# Fitting a nanobody to a loop and strand site on a DUF2071 protein

This site on a DUF2071 domain-containing protein posed a mixed chemical problem. Its strands placed greasy side chains among charged ones, while a neighboring loop offered an aromatic ring, acidic groups and exposed backbone. A binder had to cover the nonpolar patches without stranding the polar groups.

Target sequence: METVAGVEALTVWIGVERFDNGADVRVRVRFFADRPHEVEVAGFANAASVPLSHLILTATMGNWARLRRLHLADRIVTAAELWPDFSGTAFAEHARFPLSELSREDGAAIVSATGDEEDPWSVEYSPDTATHWRFLGRRAAQTWRVDDPHPELEAVVNARWSYWASASPIPGGPAYENFEIIEPFRQGAAFRFSVEEVRPPE

Starting nanobody: EVQLVESGGGLVQAGGSLRLSCAASGSISGIYGRGWYRQAPGKQRVVVASIDSDGNTKYSNSVKGRFTISRDNAKNTVYLQMNSLKPEDTAVYYCWLQDLIRRNYWGQGTQVTVSS

Predicted complex (target, then binder):
Amino acid sequence: METVAGVEALTVWIGVERFDNGADVRVRVRFFADRPHEVEVAGFANAASVPLSHLILTATMGNWARLRRLHLADRIVTAAELWPDFSGTAFAEHARFPLSELSREDGAAIVSATGDEEDPWSVEYSPDTATHWRFLGRRAAQTWRVDDPHPELEAVVNARWSYWASASPIPGGPAYENFEIIEPFRQGAAFRFSVEEVRPPE
Amino acid sequence: EVQLVESGGGLVQAGGSLRLSCAASGSISGIYGRGWYRQAPGKQRVVVASIDSDGNTKYSNSVKGRFTISRDNAKNTVYLQMNSLKPEDTAVYYCWLQDLIRRNYWGQGTQVTVSS
């Protein structure tokens, strides 16, 4: 454990094997005591690395929570709107949203994905949905926060009709599966990802 | 810049076969996926088949068992073998490539028409 800007934090360094394309990186992951639902991720090129063009961070837990609403600055975009005729188990093409469409809070870029179900506990599952996916869940929100966004930052999503790594249908239609943040590589740029329970509106 | 060139479309009777080809050229630094989409009149463009960088293939349910996607990396070319064609397969077929930063590239499209 260490102290970062006056806050107790757990810092974990992840070394990875050099990639076939010559990328040679390490990743810093931080958990802060005052932000227990959040992880901070930063990428670093090692001295032996070839120049890196972009950083891509991917959260892949979206379709388990049936996240269908992407919150942009001026609108909410649903998976059904992006892929209205999509069916089956294949991915649609990725949908991309530039920094200019993302919400800003004190200069930080913020983008969140949430569910759309009034009562996520009472969904009707297809008989073709495997039992282990019929988990009664809670309202969840996944959020990327980037305090110092690159001008070319993008939020990127895709979706499926089936749960991750299976053919089991998702009740209620397609849900976001991958929730990504992409920008040109900058040494040590940090990105915060959180998963929180969203209380129902009163 | 990446350019995709399709060939092999045309008119065929139901039950027949066609083979589509798509050659990729230009500066391709990395490929996340390749595939084929189609768009019938008045419909959205939808996926038909895809192949990822590891060679794993996926098919829409409407074509599974009839269509086969394959590739030749030395020629930067992806193929779609279409067998047992049905009138509902009539569409403009688009070659698709997605790079490592999720940018999508499309061919001009080739018409496939299946007569009954």
């Amino acid at each position: 454990m260490e102290t970062v800007a006056g806050v107790e934090a757990l810092t974990v360094w992840i070394g990875v094997e050099r990639f076939d394309n010559g990328a040679d990186v390490r990743v810093r992951v931080r958990f802060f005591a005052d932000r227990p639902h959040e992880v901070e991720v930063a990428g670093f090129a090692n001295a032996a690395s070839v120049p890196l063009s972009h950083l891509i961070l991917t959260a892949t837990m979206g379709n388990w929570a049936r996240l269908r609403r992407l919150h942009l600055a001026d609108r909410i975009v649903t998976a059904a709107e992006l892929w209205p005729d999509f069916s089956g188990t294949a991915f649609a093409e990725h949908a991309r949203f530039p920094l200019s469409e993302l919400s800003r809070e004190d200069g930080a870029a913020i983008v969140s994905a949430t569910g759309d179900e009034e009562d996520p506990w009472s969904v009707e599952y297809s008989p073709d949905t495997a039992t282990h996916w019929r988990f009664l869940g809670r309202r969840a929100a996944q959020t990327w926060r980037v305090d110092d966004p690159h001008p070319e930052l993008e939020a990127v999503v895709n979706a499926r009709w089936s749960y991750w790594a299976s053919a089991s249908p998702i009740p209620g239609g397609p849900a976001y599966e991958n929730f990504e943040i992409i920008e040109p590589f900058r040494q040590g740029a940090a990105f915060r990802f959180s998963v929180e329970e969203v209380r129902p509106p009163e | 810049e990446v350019q995709l060139v399709e060939s092999g479309g045309g008119l065929v009777q139901a039950g027949g076969s066609l083979r589509l080809s798509c050659a990729a050229s230009g500066s391709i630094s990395g490929i996340y996926g390749r595939g084929w989409y189609r768009q019938a009149p008045g419909k959205q463009r939808v996926v038909v088949a895809s192949i990822d960088s590891d060679g794993n293939t996926k098919y829409s349910n409407s074509v599974k068992g009839r269509f086969t996607i394959s590739r030749d990396n030395a020629k930067n070319t992806v193929y779609l073998q279409m067998n047992s064609l049905k009138p509902e397969d009539t569409a403009v077929y688009y070659c698709w490539l997605q790079d490592l930063i999720r940018r999508n590239y499309w061919g001009q499209g080739t018409q496939v028409t299946v007569s009954s």

Every structure and binding outcome here was computed, not measured. Residues are numbered sequentially along each chain, without an antibody scheme. Each step edited the working design, the best nanobody so far, and was compared with it.

## 1. K58M and I101W

Binder K58, in CDR2, sat near the like-charged target R160. I101, in CDR3, packed against target H54 and I56, and its backbone hydrogen-bonded to target R96. The edits yielded a binder predicted to grip less firmly than the working design. No reliable pose emerged, though tryptophan may have been too bulky.

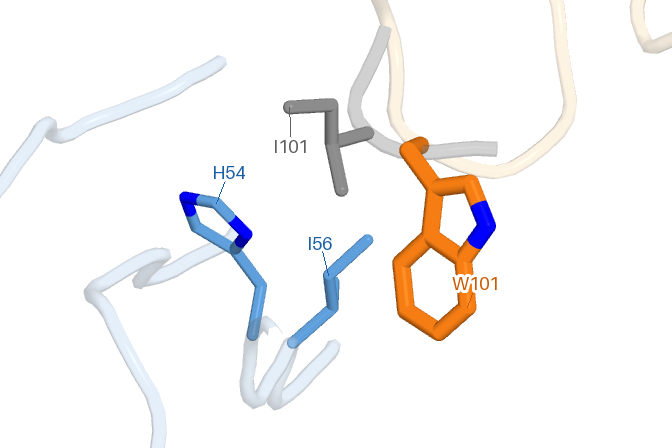
I101W beside target H54 and I56, with the old side chain gray, the new one orange and target residues blue. Only one of the repeated predictions is pictured each time, with dashes for its possible hydrogen bonds; only those that persist from model to model count as bonds in the text.

## 2. K58M and Q98V

The lysine facing target R160 was replaced again, along with CDR3's Q98, which packed against and hydrogen-bonded to target H94. This pair was predicted to improve binding and became the working design.

M58 lay against target T89 and A90, while V98 only grazed H94. Trading charge repulsion for nonpolar contact probably outweighed the lost hydrogen bond, although neither edit was tested alone. The result also made I101W the likelier culprit in step 1.

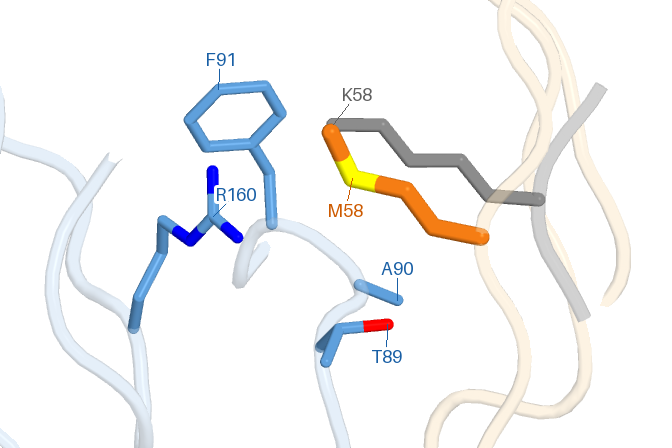
K58M with target T89, A90, F91 and R160.

## 3. L100F and R102H

In CDR3, L100 merely brushed target I56. R102 lay against target I56, H94, V156, E180 and I182, formed a salt bridge with E180, and bonded through its backbone to target R96. Predicted binding was severely impaired, and the complex could not be modelled confidently. Histidine, shorter and mostly neutral, probably could not sustain the salt bridge.

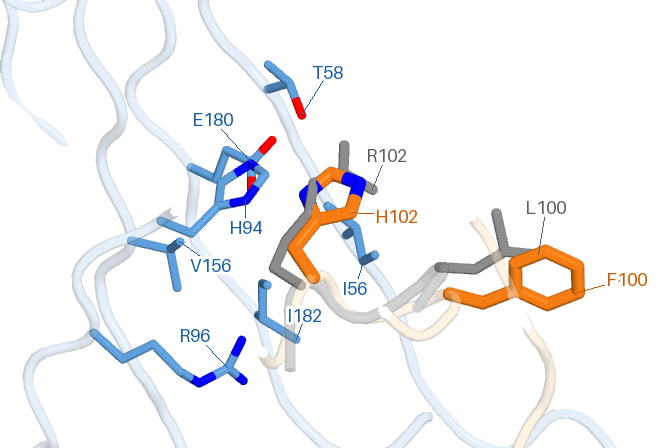
R102H and L100F near target I56, H94 and E180.

## 4. M58F and R102T

Binder M58 had rested on target T89 and A90, and R102 had reached target E180. The edits made predicted binding much weaker. With no trustworthy pose, phenylalanine's effect was unclear, but threonine lacked both arginine's length and its charge.

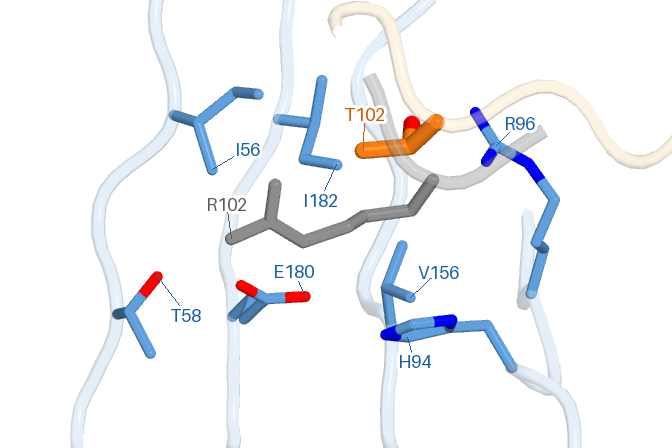
R102T among target I56, V156, E180 and I182.

## 5. L100G and I101M

These edits removed L100's light touch on target I56 and replaced the branched side chain covering target H54 and I56. Once they were introduced, the modelled interaction weakened sharply and its geometry became uncertain. Glycine may have loosened CDR3, or methionine may have fitted poorly.

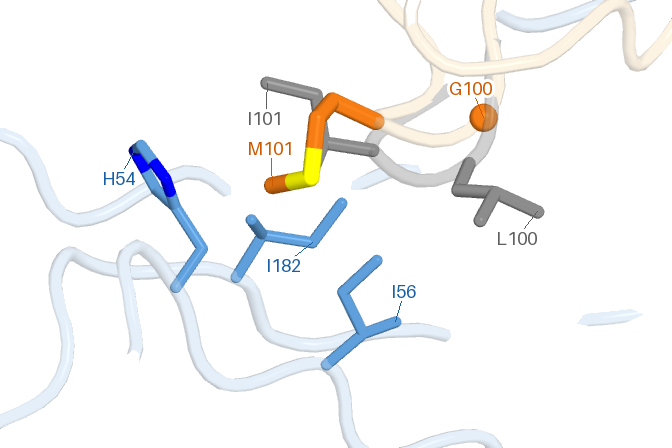
I101M and L100G near target H54, I56 and I182.

## 6. Y32N and M58E

Y32, in CDR1, leaned on target H94, and M58 on target T89 and A90. Following the edits, the target was predicted to be bound about as well as before, so the working design stayed.

N32 scarcely reached H94. E58 kept the packing and hydrogen-bonded to T89. Binder Y59 gained a backbone hydrogen bond with T89, and binder Y37 gained packing against target E93. Gains and losses may have cancelled.

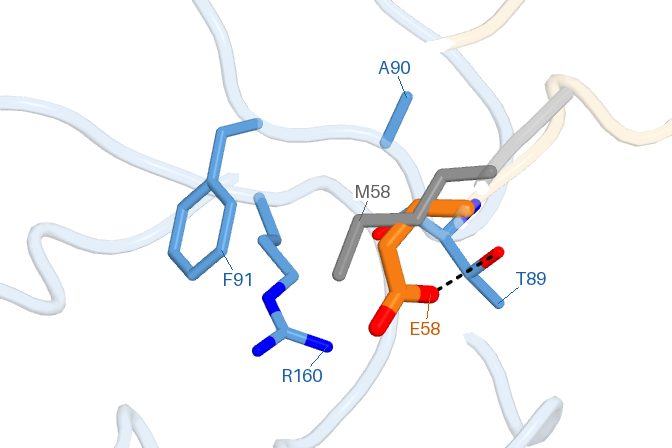
M58E with target T89, A90, F91 and R160.

## 7. V98T and I101T

Binder V98 skimmed target H94, while I101 covered target H54 and I56. The threonines gave a binder expected to hold the target less firmly.

T98 still skimmed H94. T101 kept H54 and the backbone bond to target R96 but lost I56, suggesting that it was too short or polar for that patch.

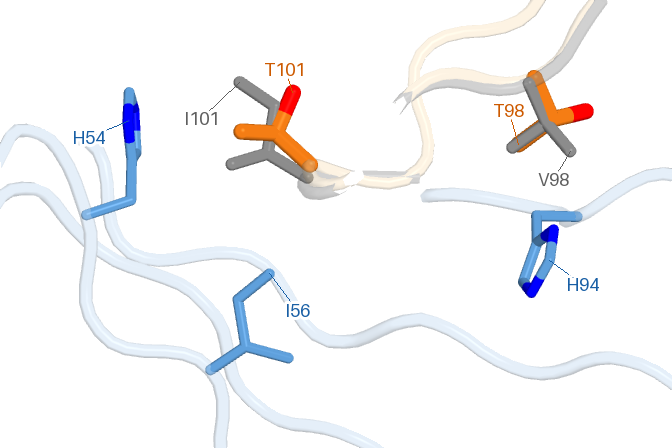
I101T and V98T beside target H54, I56 and H94.

## 8. Y32F and R102K

Both edits were conservative: Y32, against target H94, lost its hydroxyl, and R102, paired with target E180, kept its charge. The pair was notable for greatly impairing predicted binding, leaving no dependable pose. Since position 32 had accepted asparagine in step 6, lysine was the likelier cause. Charge alone may not replace arginine's flat, hydrogen-bonding guanidinium group.

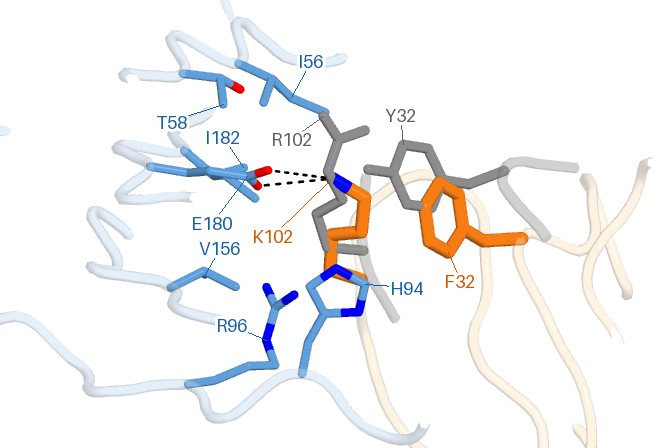
R102K and Y32F near target H94, V156 and E180.

## 9. I101H and R102M

These binder neighbors together spanned target H54, I56, V156, E180 and I182. Computed binding was badly impaired, with no convincing placement of the nanobody. Methionine offered length but no salt bridge, and histidine probably suited I56 poorly.

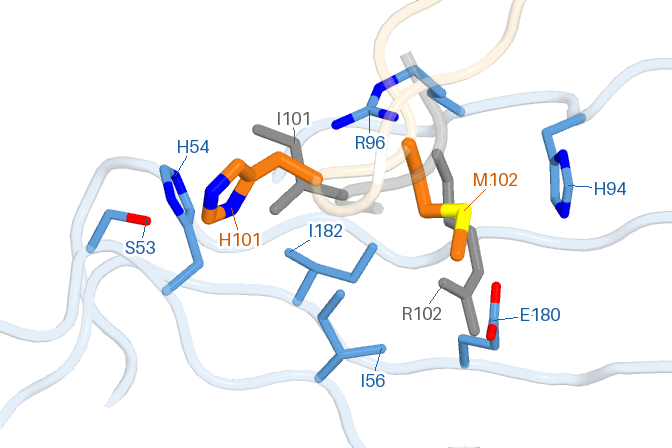
R102M and I101H near target H54, I56 and E180.

## 10. R102S and R103G

Binder R102 paired with target E180, whereas R103 sat close to the positive target R96. Replacing both made predicted binding far weaker, and the pose was unresolved. Any relief from repulsion was apparently small beside the loss of R102.

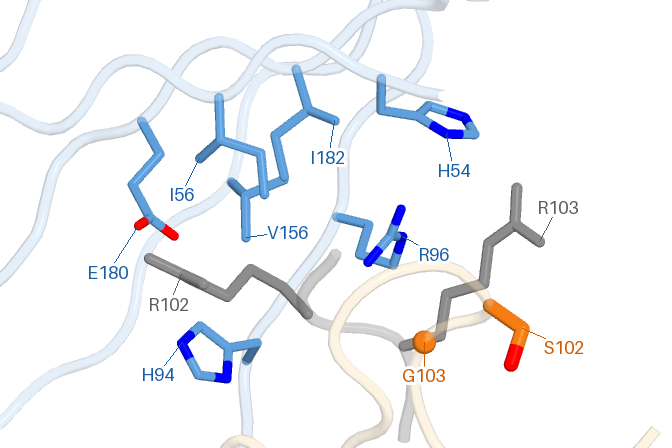
R102S and R103G near target R96 and E180.

## 11. R102M and R103W

The same arginines, near target E180 and R96 respectively, became large hydrophobic residues. The predicted interaction weakened greatly, without a credible complex. Nonpolar bulk seemingly could not replace the ion pair.

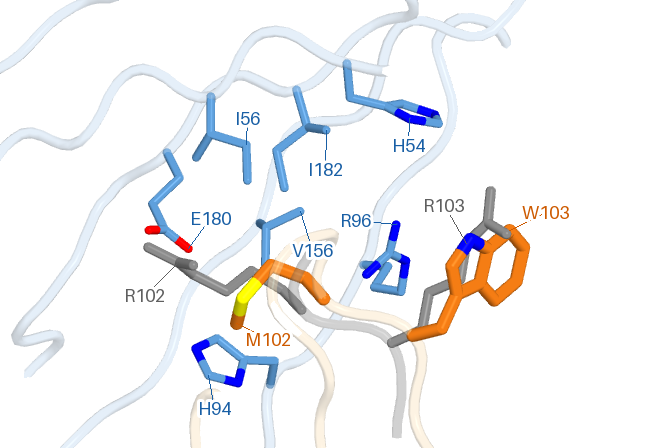
R102M and R103W near target R96, E180 and I182.

## 12. I101Q and R102Y

Binder I101 had covered target H54 and I56, next to R102's bridge to target E180. Following the edits, the target was expected to be bound far worse. No pose was secure, but glutamine's polarity and tyrosine's missing charge were plausible causes.

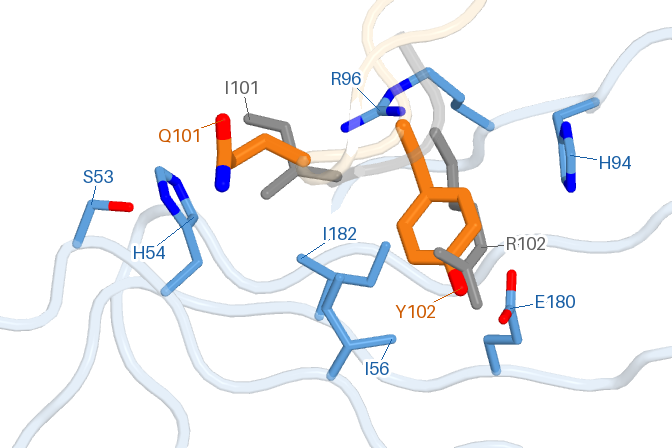
R102Y and I101Q near target H54, I56 and E180.

## 13. S50W and R102S

S50, in CDR2, lightly touched target A90 and F91, while R102 lay across the target's strands. The resulting binder was predicted to grip far less firmly and had no settled pose. R102S had also featured in step 10's decline, so little could be inferred about tryptophan.

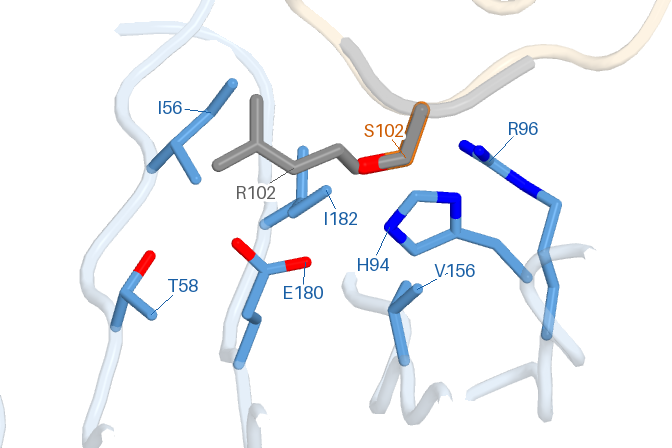
R102S among target I56, V156, E180 and I182.

## 14. M58L and I101M

These edits kept hydrophobic side chains against target T89 and A90, and against target H54 and I56, respectively. They were predicted to impair binding heavily, and no reliable contacts were available to explain why. I101M, shared with step 5, was a suspect.

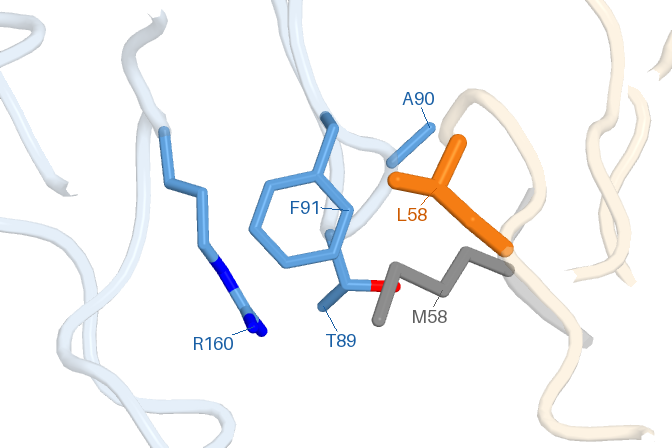
M58L with target T89, A90, F91 and R160.

## 15. S50N and Y59W

Both CDR2 residues made only glancing contact, S50 with target A90 and F91, and Y59 with target T89 and A90. Predicted binding was greatly improved, and both edits entered the working design.

N50 packed against A90 and F91 and hydrogen-bonded to the F91 backbone. W59 rested on T89, and its backbone formed hydrogen bonds with T89's side chain and the backbones of T89 and A90. In the binder's framework, Y37 gained packing and a hydrogen bond with target E93, and N61 met target S87.

Because W59 bonded through its backbone, the pair probably seated CDR2 more closely along the target loop. Their separate contributions were unknown.

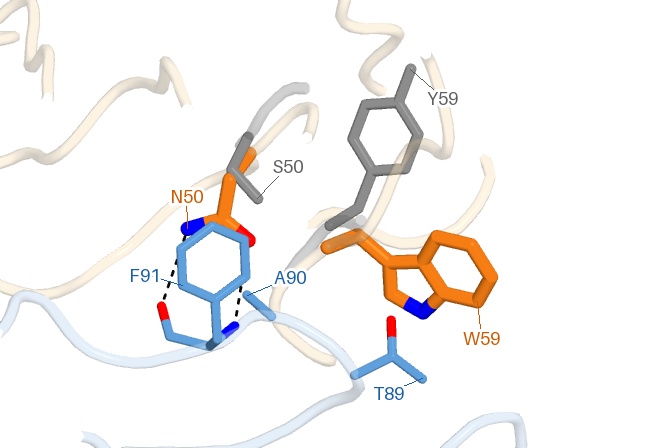
Y59W and S50N against target T89, A90 and F91.

## 16. V98S and I101L

Binder V98 hardly touched target H94, and I101 sat on target H54 and I56. The edits made predicted binding stronger and were carried forward.

S98 remained marginal, and L101 kept the same partners, including the backbone bond to target R96. The contacts did not explain the gain, though leucine's different branching may have fitted better.

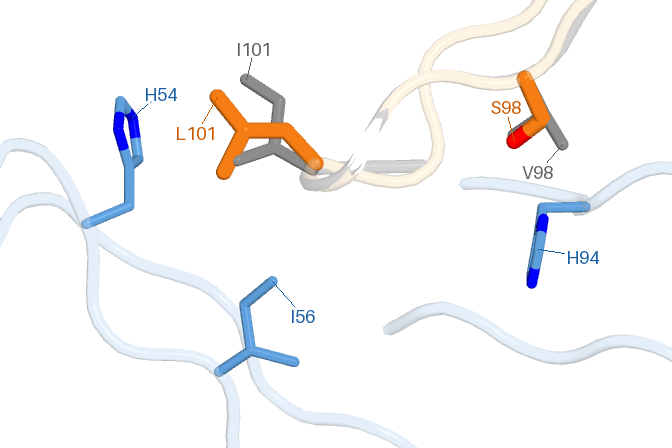
I101L and V98S beside target H54, I56 and H94.

## 17. L101P and R102G

Both binder residues packed on the target's strands and bonded through their backbones to target R96. Once they were replaced, the computed interaction weakened drastically, with no well-defined pose. Proline lacks a backbone NH and glycine a side chain, so both bonding and packing probably suffered.

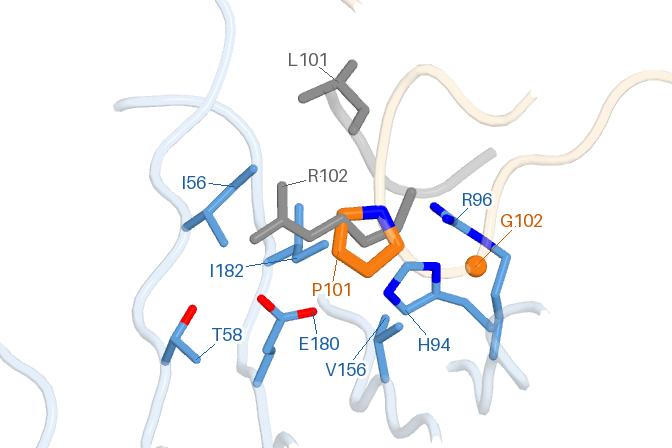
R102G and L101P near target I56, R96 and E180.

## 18. G33I and N50S

G33, in CDR1, had no consistent target contact, while N50 packed on target A90 and F91 and bonded to the F91 backbone. The target was predicted to be bound far worse than by the working design.

I33 reached F91, but S50 lost the hydrogen bond and most of the packing. Binder W96 lost contact with F91, and L101 with target I56. Removing the asparagine, crowding by isoleucine, or both may have unsettled the interface.

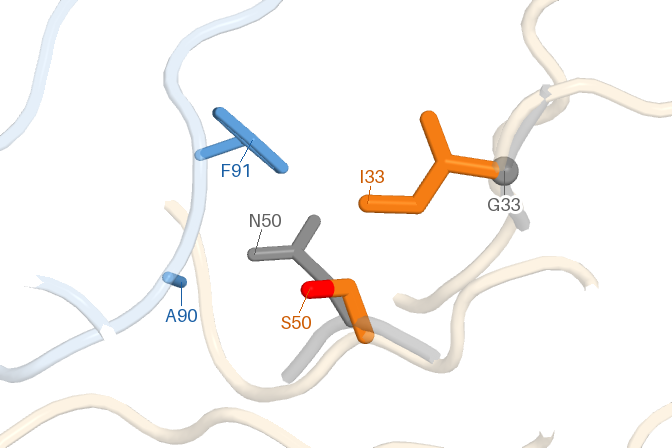
N50S and G33I beside target A90 and F91.

## What this target wants

The best design came from step 16 and carried S50N, K58M, Y59W, Q98S and I101L. It had a confidently modelled interface and was predicted to bind far better than the starting nanobody.

Final nanobody: EVQLVESGGGLVQAGGSLRLSCAASGSISGIYGRGWYRQAPGKQRVVVANIDSDGNTMWSNSVKGRFTISRDNAKNTVYLQMNSLKPEDTAVYYCWLSDLLRRNYWGQGTQVTVSS

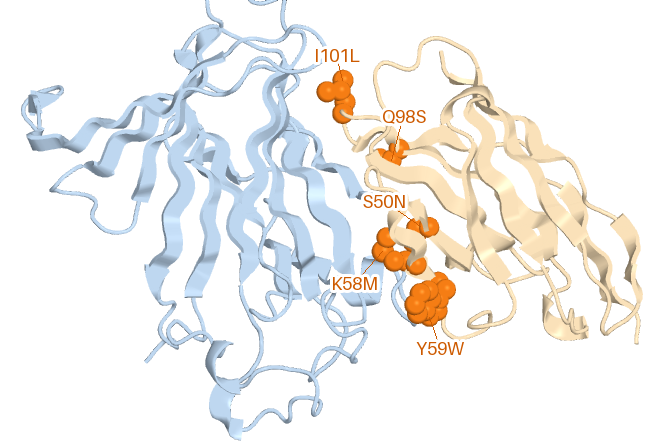
The final complex, with the target pale blue, the binder pale orange and side chains changed from the start as orange spheres.

On the target's strands, the predictions favored arginine at binder position 102, pairing with E180 and packing against I56, H94, V156 and I182. Every replacement, even lysine, came with a large predicted loss, though always alongside another edit. Position 101 favored leucine or isoleucine over target H54 and I56, with its backbone bonded to target R96.

Along the target loop, they favored binder N50 and W59 together, hydrogen-bonding to the backbone from T89 to F91. Position 58 suited methionine, or glutamate when paired with Y32N, both packing on the loop without a positive charge near target R160. Position 98 could be small. Binder Y32, Y37, Q44, V47, N61, W96, N104 and W106 supplied supporting contacts.

The predictions argued against replacing R102, putting aromatic, polar, methionine or proline residues at 101, and adding bulk at 33 while giving up N50.